# Designing a nanobody against the toxin RelG: a walk through the mutants

Our target is RelG, a bacterial toxin from a toxin–antitoxin pair. The binder is a nanobody, a single antibody domain that reaches its target mainly through three loops, CDR1, CDR2 and CDR3. Everything said here about structure and binding comes from computation; nothing has been measured.

Target sequence: MAWTIKYSDTALKELKKLDKGAAREILDYLDKKIAVLDDPTTAGKGLSGKLATLWRYRVRDMRVICHIDKGEVTVLVLRVAHRSKVYDDEKQIADKAAEDVATFQKERQEENEKAEQEAGQQKTDQT

Starting nanobody: EVQLVESGGGVVQPGGSLRLSCVASRITSDPLFMAWYRQTPGNQRDWLATIAINGNANYADSVKGRFTVSRDNAKNTVYLQMNSLRPEDTALYYCRDRINDYWGQGTLVTVSS

This is the structural model for those sequences.
Amino acid sequence: MAWTIKYSDTALKELKKLDKGAAREILDYLDKKIAVLDDPTTAGKGLSGKLATLWRYRVRDMRVICHIDKGEVTVLVLRVAHRSKVYDDEKQIADKAAEDVATFQKERQEENEKAEQEAGQQKTDQT
Amino acid sequence: EVQLVESGGGVVQPGGSLRLSCVASRITSDPLFMAWYRQTPGNQRDWLATIAINGNANYADSVKGRFTVSRDNAKNTVYLQMNSLRPEDTALYYCRDRINDYWGQGTLVTVSS
Repeated sequence: MAWTIKYSDTALKELKKLDKGAAREILDYLDKKIAVLDDPTTAGKGLSGKLATLWRYRVRDMRVICHIDKGEVTVLVLRVAHRSKVYDDEKQIADKAAEDVATFQKERQEENEKAEQEAGQQKTDQT
Repeated sequence: EVQLVESGGGVVQPGGSLRLSCVASRITSDPLFMAWYRQTPGNQRDWLATIAINGNANYADSVKGRFTVSRDNAKNTVYLQMNSLRPEDTALYYCRDRINDYWGQGTLVTVSS
């Protein structure tokens, strides 16, 4: 089963700053290698410390930091940066990541509630 | 500088199909992400689908299986194929360059008997 790759607003802003070729390499790595795995954590590495709930992939000299949501079968990209810049302030990164994960989870909950309402109406109309 | 122009909207019966087009002009390179949204009066724009430069696409649950996004970079065009249309799909449909935050002006889709 293929995983969905989604991007936080922070990650999109970071992708915008990259040269187009580097951005394409990151997209291809995520879509062609990570999204097709049964378990995305069989590649990359778990982070530690304040970032212990997050996952990291390496694409050349770039780092891609993700939240992996197994319930939604989704890899949420939180950060994309050169290795020399990606860990400048671990607490700040952790705080922003938690905010972005919360936003993603709220949006998924709203989407799921909308789908359940539509399914319930169809079920109610059938006896 | 970049202009996005949607077309292909119209009136269609429930169960029908439409194909929307979004033509980009004055671009210097292919956009990394293009997306489709729709809006009903008094509501926020709802995200429907996104297509990446590598062709990978993602969909909102409400349209998955009925709508298909595609792109033809040679024509600077992104498409939205809409099948099995329902009255609740009636909306103004927008395309967007997600990274650079350019929007088209929209094309109206009306699904009614």

Numbering simply runs along each chain, so the nanobody numbers do not follow an antibody scheme.

The site on RelG is mostly helical. It offers greasy patches around Leu12, Leu15, Ala23 and Leu27, basic residues such as Lys16, Lys20, Arg24 and Lys32, and an acidic pair, Asp28 and Asp31. A strand running from Thr4 to Tyr7 borders it.

In the starting model, the binder's CDR1 places Leu32 on target Lys20 and Ala23, and Phe33 on Tyr7, Leu12 and Leu27. In CDR2, Asn54 hydrogen-bonds to Asp28 and Asp31, and Asn56 to Asp31. In CDR3, Arg98 forms a salt bridge with Asp9, while Ile99 packs against Leu12 and Lys16. Framework residue Asp61 pairs with Arg108. Before each outcome, try a guess.

## 1. Ala52→Ser / Asn58→Gln

Judged against the starting design, the Ala52→Ser / Asn58→Gln mutant's predicted hold on the target is firmer, and both substitutions are carried forward. Both sit in CDR2. Ala52 only grazes target Leu27, whereas Ser52 hydrogen-bonds to Asp31. Asn58 is loosely placed near Thr4 and Ile5; Gln58 packs on Thr4 and its side chain hydrogen-bonds to the backbone of Ile5. The likely gain is polar groups finding polar partners, though the two contributions cannot be separated.

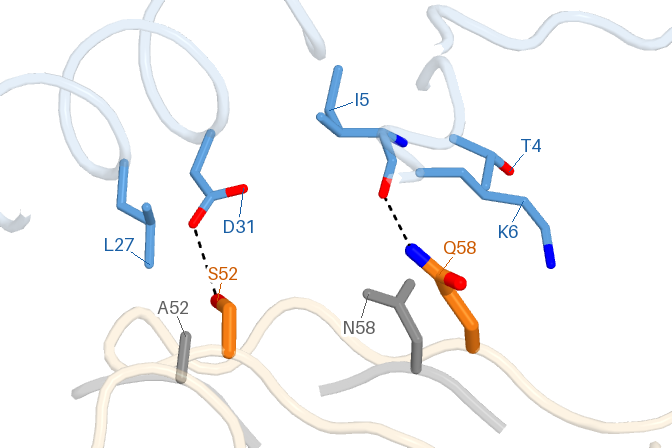
Close-up of Asn58→Gln and Ala52→Ser beside target residues Thr4, Ile5, Lys6, Leu27 and Asp31, with the old side chains gray, the new ones orange and the target's residues blue. Only one of the repeated predictions is pictured each time, with dashes for its possible hydrogen bonds; only those that persist from model to model count as bonds in the text.

## 2. Leu32→Phe / Ile53→Val

Leu32→Phe / Ile53→Val is predicted to be strongly unfavorable for binding, so the best design so far stays. In CDR1, Leu32 packs on target Leu27; Phe32 turns to Lys20 and Ala23 instead. In CDR2, Val53 keeps the contact Ile53 makes with Arg24. The mutant even relieves a clash of like charges between binder Asp61 and target Glu111. These contacts do not account for so large a drop, and the pair leaves open which substitution is responsible.

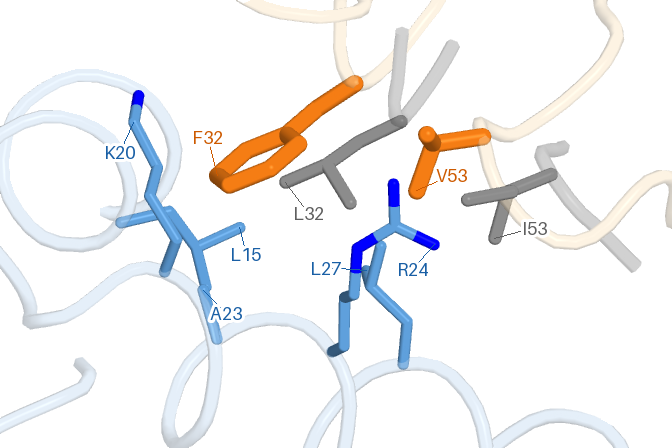
Close-up of Leu32→Phe and Ile53→Val with target residues Leu15, Lys20, Ala23, Arg24 and Leu27.

## 3. Ile53→Arg / Tyr59→Gly

It is Ile53→Arg / Tyr59→Gly that is being evaluated, and the resulting binder is predicted to be a far looser binder of the target than the best design so far, which is kept. Ile53, in CDR2, packs on target Arg24. Tyr59, at the end of the same loop, has no steady contact with RelG. The mutant's model is too uncertain to read new contacts from. One plausible reason for the drop is that Arg53 brings a positive charge towards the positive Arg24, but the loss of Tyr59 may matter too.

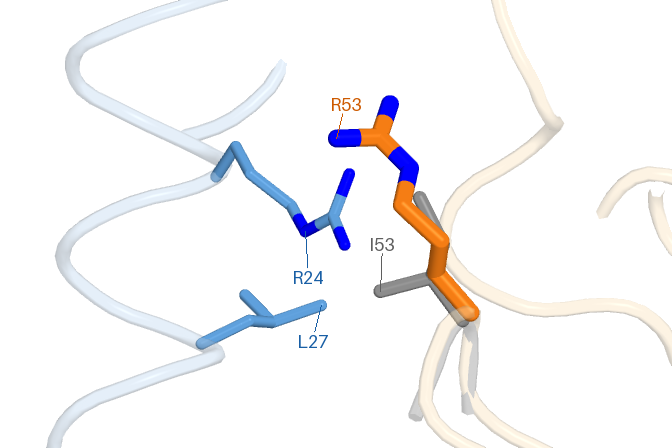
Close-up of Ile53→Arg, the mutant laid onto the earlier design's pose, with target residues Arg24 and Leu27.

## 4. Asn54→Asp / Arg98→Tyr

Asn54→Asp / Arg98→Tyr within the binding region of the binder is predicted to disfavor binding to the target strongly, and it is not carried forward. In CDR2, Asn54 hydrogen-bonds to target Asp28 and Asp31 and packs on Asp31. In CDR3, Arg98 packs on Leu12. No reliable arrangement emerges for the replacements. Asp54 would put a negative charge near two acids, a likely source of trouble, but this pair cannot clear Tyr98 of blame.

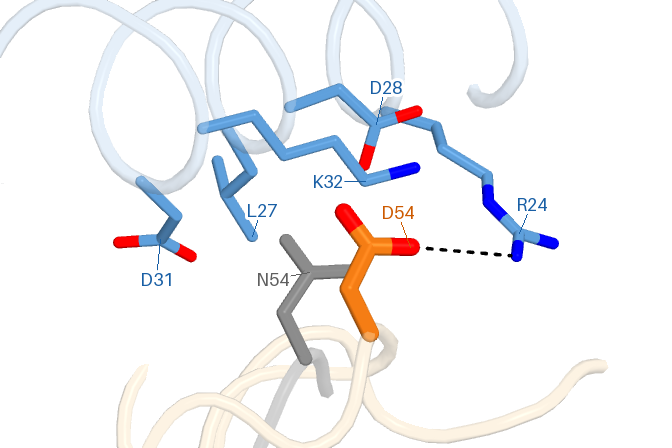
Close-up of Asn54→Asp with target residues Arg24, Leu27, Asp28, Asp31 and Lys32.

## 5. Asn54→Asp / Tyr59→Phe

Asn54→Asp / Tyr59→Phe leaves the binder a much weaker one by prediction, and the best design so far is unchanged. Asn54 has the same hydrogen bonds to target Asp28 and Asp31 at stake. Tyr59 makes no steady contact with the target, and its change to Phe removes only a hydroxyl. Again the model gives no trustworthy pose. Charge repulsion at position 54 remains a reasonable suspicion, not yet isolated.

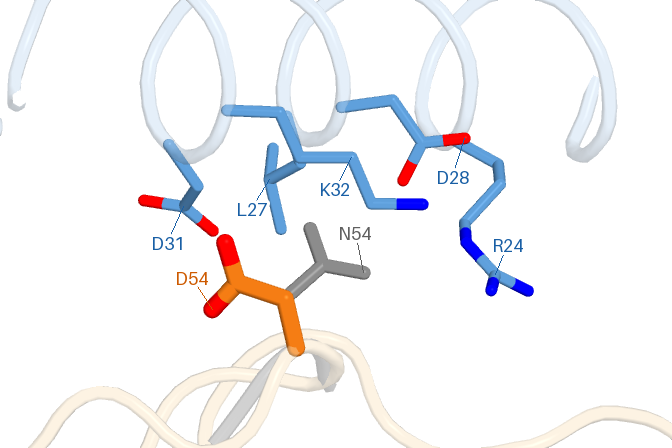
Close-up of Asn54→Asp, the mutant laid onto the earlier design's pose, with target residues Arg24, Leu27, Asp28, Asp31 and Lys32.

## 6. Phe33→Met

Phe33→Met binding outlook: likely positive by prediction, a plain improvement, and Met33 is carried forward. This CDR1 residue stands alone here, so the credit is its own. Phe33 packs on target Tyr7, Leu12 and Leu27; Met33 keeps Tyr7 and Leu12 but gives up Leu27. Nearby, Leu32 moves from Leu27 to Ala23 and Arg24, Asn56 loses its hydrogen bond to Asp31, and Ile99 leaves Leu12. On paper that looks like a loss, so the contacts do not explain the gain.

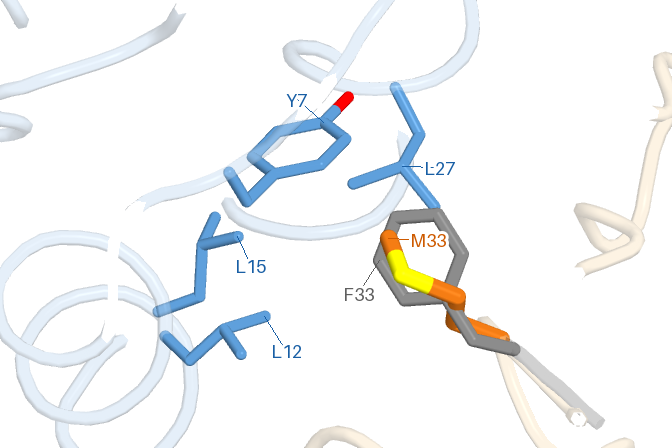
Close-up of Phe33→Met with target residues Tyr7, Leu12, Leu15 and Leu27.

## 7. Asn54→Lys / Asn100→Asp

Judged against the best design so far, the Asn54→Lys / Asn100→Asp mutant's predicted hold on the target is far looser, and neither substitution is kept. Asn54 hydrogen-bonds to target Asp28 and Asp31; Asn100, in CDR3, merely brushes Lys16. The mutant's placement is unreliable, so no new contacts can be cited. A lysine near two acids might sound attractive, and so might an aspartate near a lysine, so simple charge matching does not explain this result.

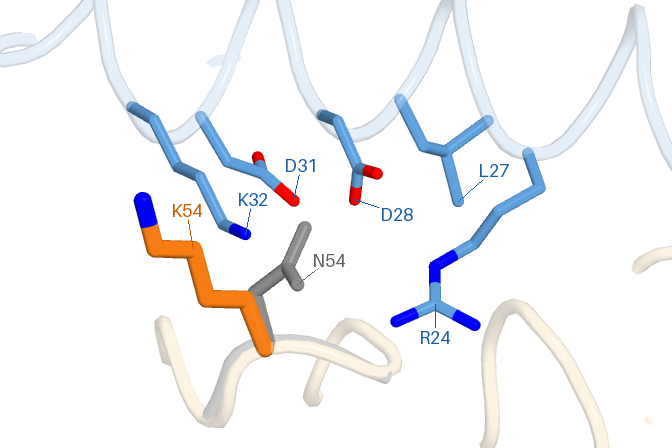
Close-up of Asn54→Lys, the mutant laid onto the earlier design's pose, with target residues Arg24, Leu27, Asp28, Asp31 and Lys32.

## 8. Leu32→Met / Asn56→Lys

Leu32→Met / Asn56→Lys is predicted to be unfavorable for binding, by a plain margin, and the best design so far stands. In CDR1, Met32 touches more of the target than Leu32 does, adding Lys20 and Leu27 to Ala23 and Arg24. In CDR2, Asn56 both packs on Asp31 and hydrogen-bonds to its backbone; Lys56 only packs. The missing hydrogen bond may be the cost, although the pairing keeps that tentative.

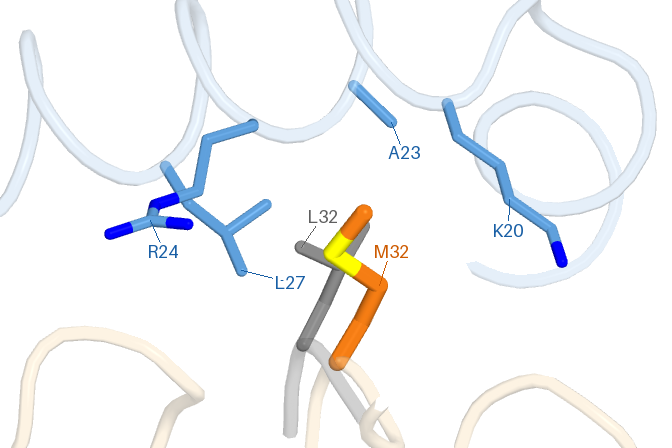
Close-up of Leu32→Met with target residues Lys20, Ala23, Arg24 and Leu27.

## 9. Gln58→Tyr / Asn100→Asp

It is Gln58→Tyr / Asn100→Asp that is being evaluated, and the resulting binder is predicted to be a tighter binder of the target than the best design so far. Both substitutions are carried forward. In CDR2, Gln58 packs on Thr4 and bonds to the backbone of Ile5; Tyr58 gives up that bond but spreads over Thr4, Ile5 and Lys6. In CDR3, Asp100 forms a salt bridge with Lys20, where Asn100 has only a faint touch on Lys16. Broader aromatic packing and opposite charges both plausibly help, in unknown shares. Elsewhere, Met33 regains Leu27 and Arg98 pairs with Asp9.

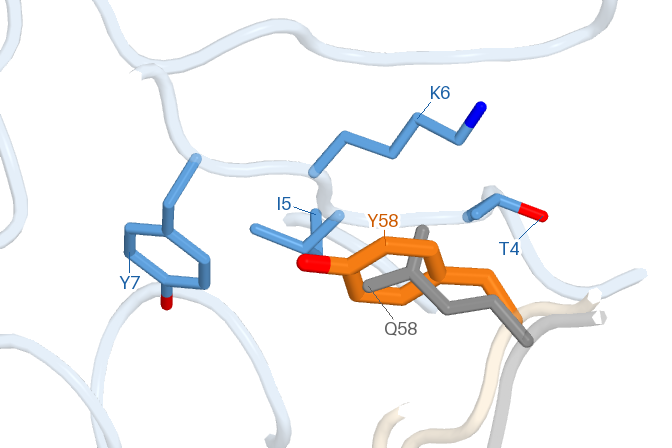
Close-up of Gln58→Tyr with target residues Thr4, Ile5, Lys6 and Tyr7.

## 10. Asn54→Asp

Asn54→Asp within the binding region of the binder is predicted to disfavor binding to the target strongly, and Asn54 is retained. Now the substitution is alone, and its pose can be read. Asp54 gains salt bridges with target Arg24 and Lys32, but loses the hydrogen bonds to Asp28 and Asp31 and sits close to Asp28 with the same charge. The likely reading is that the new salt bridges do not repay that loss and repulsion. Arg98 also lets go of Asp9.

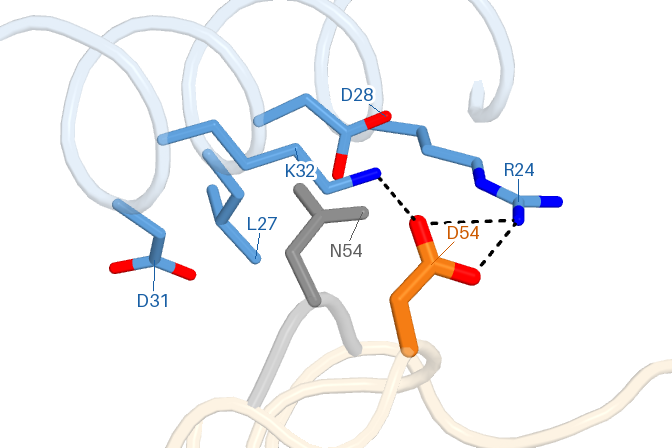
Close-up of Asn54→Asp with target residues Arg24, Leu27, Asp28, Asp31 and Lys32.

## 11. Ser52→His / Asn56→Val

Ser52→His / Asn56→Val leaves the binder a stronger one by prediction, and both CDR2 substitutions are carried forward. Ser52 hydrogen-bonds to target Asp31; His52 keeps that bond and also packs on Asp31 and Leu27. Asn56 packs on Ile5 and Asp31, while Val56 keeps only Asp31. The larger histidine, adding packing without losing its polar contact, is a plausible source of the gain, but Val56 may share in it. Leu32 also picks up Lys20 and Leu27.

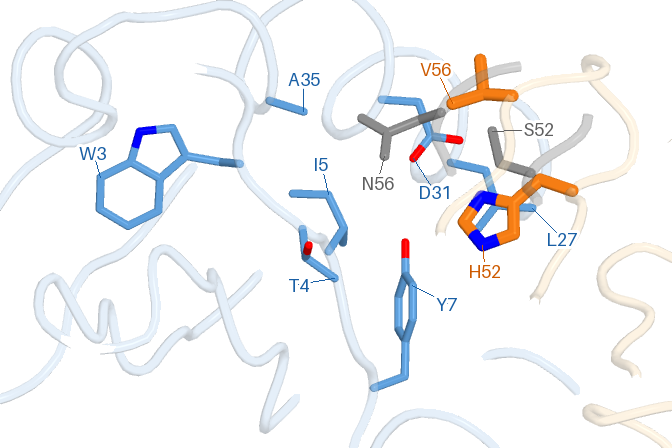
Close-up of Ser52→His and Asn56→Val with target residues Trp3, Thr4, Ile5, Tyr7, Leu27, Asp31 and Ala35.

## 12. Pro31→Asp / Asn54→Gln

Pro31→Asp / Asn54→Gln binding outlook: likely negative by prediction, and by a large margin, so the best design so far remains. In CDR1, neither Pro31 nor Asp31 of the binder steadily contacts the target. In CDR2, Asn54 hydrogen-bonds to target Asp28 and Asp31 and packs on Lys32; Gln54 has only weak touches on Arg24, Asp28 and Lys32. Glutamine carries the same amide on a longer chain, so size is a likely problem, with some doubt left by the change at position 31.

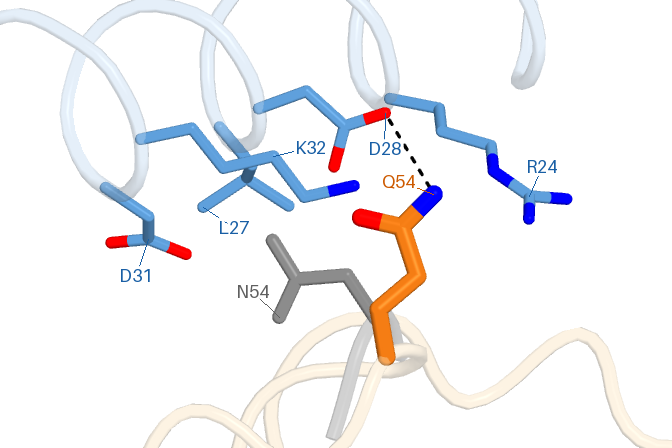
Close-up of Asn54→Gln with target residues Arg24, Leu27, Asp28, Asp31 and Lys32.

## 13. Ser29→Tyr / Ile99→Phe

Judged against the best design so far, the Ser29→Tyr / Ile99→Phe mutant's predicted hold on the target is looser, by a plain margin, and neither substitution is kept. In CDR1, Ser29 hydrogen-bonds to target Lys20; Tyr29 finds no steady contact. In CDR3, Phe99 packs on Leu15 and Lys16 just as Ile99 does, and its backbone adds a hydrogen bond to Lys16. The lost Ser29 bond is the clearest candidate for the cost, though the pair does not prove it.

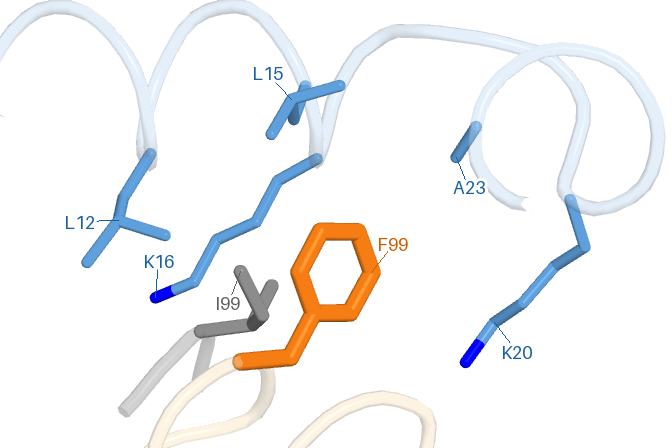
Close-up of Ile99→Phe with target residues Leu12, Leu15, Lys16, Lys20 and Ala23.

## 14. Leu32→Pro / Ile99→Val

Leu32→Pro / Ile99→Val is predicted to be strongly unfavorable for binding, and the best design so far is kept. In CDR1, Leu32 packs on target Lys20, Ala23 and Leu27; in CDR3, Ile99 packs on Leu15 and Lys16. The model cannot place the mutant dependably. Proline restricts the backbone, which may disturb the CDR1 loop, while valine is a mild trim of isoleucine. That points towards Pro32 without settling it.

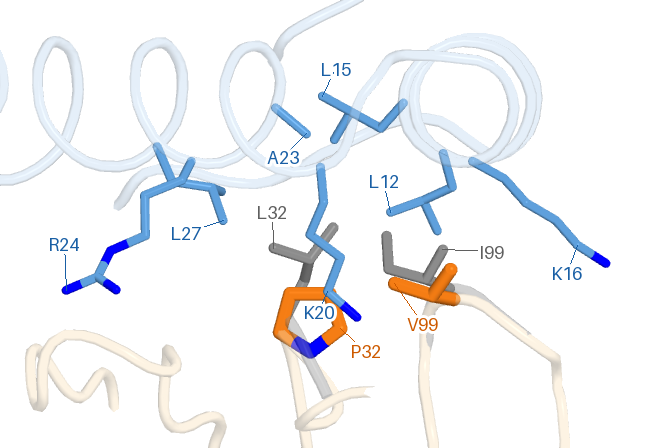
Close-up of Ile99→Val and Leu32→Pro, the mutant laid onto the earlier design's pose, with target residues Leu12, Leu15, Lys16, Lys20, Ala23, Arg24 and Leu27.

## 15. Asn54→Lys

It is Asn54→Lys that is being evaluated, and the resulting binder is predicted to be a far looser binder of the target than the best design so far, which stays. With no partner, the penalty belongs to this substitution. Asn54 hydrogen-bonds to target Asp28 and Asp31 and packs on Lys32. Lys54 has no dependable pose, so the cause stays open; its longer, positively charged chain near Lys32 may be part of it.

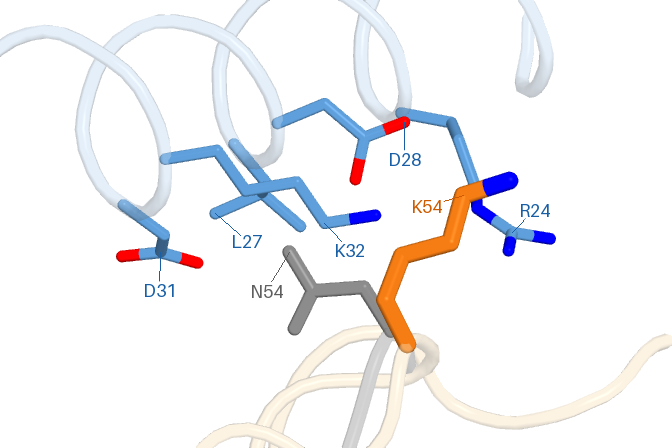
Close-up of Asn54→Lys, the mutant laid onto the earlier design's pose, with target residues Arg24, Leu27, Asp28, Asp31 and Lys32.

## 16. Leu32→Glu / His52→Ile

Leu32→Glu / His52→Ile within the binding region of the binder is predicted to disfavor binding to the target strongly, and it is dropped. Leu32 packs on target Lys20, Ala23 and Leu27; His52 packs on Leu27 and Asp31 and hydrogen-bonds to Asp31. The mutant yields no settled pose. Glu32 places a charge where greasy contact is used, and Ile52 cannot make the side-chain hydrogen bond. Either could hurt.

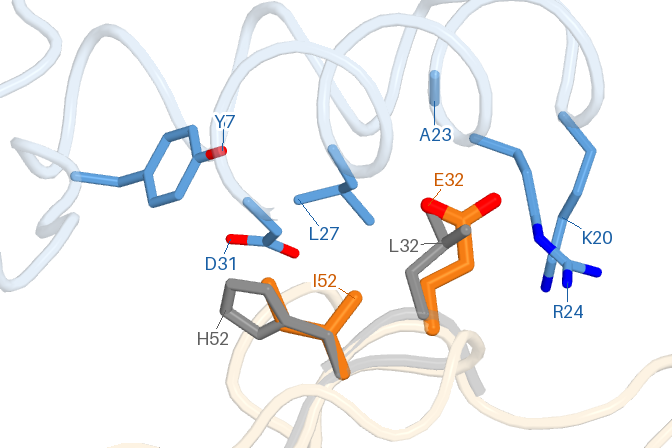
Close-up of Leu32→Glu and His52→Ile, the mutant laid onto the earlier design's pose, with target residues Tyr7, Lys20, Ala23, Arg24, Leu27 and Asp31.

## 17. His52→Ile / Asp100→Tyr

His52→Ile / Asp100→Tyr leaves the binder a much weaker one by prediction, and it is not carried forward. Ile52 still packs on target Leu27 but loses Asp31 altogether. Asp100 has a salt bridge with Lys16; Tyr100 has no steady contact. The whole pose shifts, and framework contacts go too: Asp46 with Lys114, and Trp47 with Lys6. Losing two polar anchors is a likely reason, with the shares unknown.

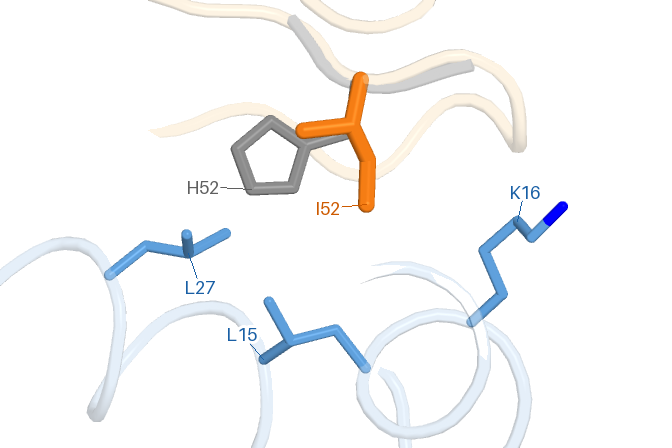
Close-up of His52→Ile, the old binder laid onto the new pose, with target residues Leu15, Lys16 and Leu27.

## The best design, and what this target wants

The overall best is the mutant from trial 11, predicted to be far better than the start. It carries Met33, His52, Val56, Tyr58 and Asp100.

Final sequence: EVQLVESGGGVVQPGGSLRLSCVASRITSDPLMMAWYRQTPGNQRDWLATIHINGVAYYADSVKGRFTVSRDNAKNTVYLQMNSLRPEDTALYYCRDRIDDYWGQGTLVTVSS

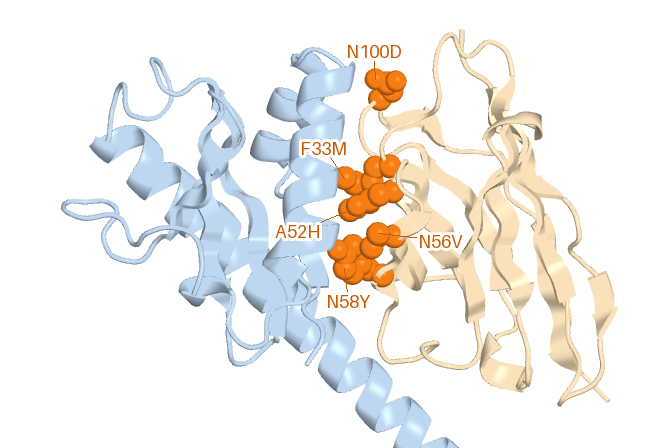
The whole final complex, target pale blue and binder pale orange, with the side chains that differ from the start shown as orange spheres.

So what do the predictions favor? Above all, a compact, neutral asparagine at binder position 54, facing target Asp28 and Asp31. Aspartate and lysine each fail there on their own, and glutamine fails in a pair. Avoid charge or extra length.

At position 52, they favor a side chain that hydrogen-bonds to Asp31. Serine and then histidine arrive in improved mutants, and isoleucine appears only in poor ones, always with a partner. At position 58, tyrosine suits the Thr4–Ile5 edge and also reaches Asp31 in the final model. Position 56 tolerates a small greasy valine; lysine appears only in a weaker pair.

In CDR1, methionine at position 33 is favored on its own evidence. Leucine at 32 is best left alone: phenylalanine, methionine, proline and glutamate all come in losing pairs, though none is tested singly. Ser29 is worth keeping for its bond to Lys20.

In CDR3, the predictions favor an acid at position 100, near Lys16 and Lys20. Its one losing appearance comes with Lys54, which is harmful by itself. Ile99 packs on Leu15 and Lys16, and neither change tried there comes in a winning pair. Beyond the loops, keep Asp61 and Asp46, which pair with Arg108 and Lys114.

In short, the modelled site wants greasy contact in CDR1, neutral polar groups facing the acids, and a negative charge facing the lysines.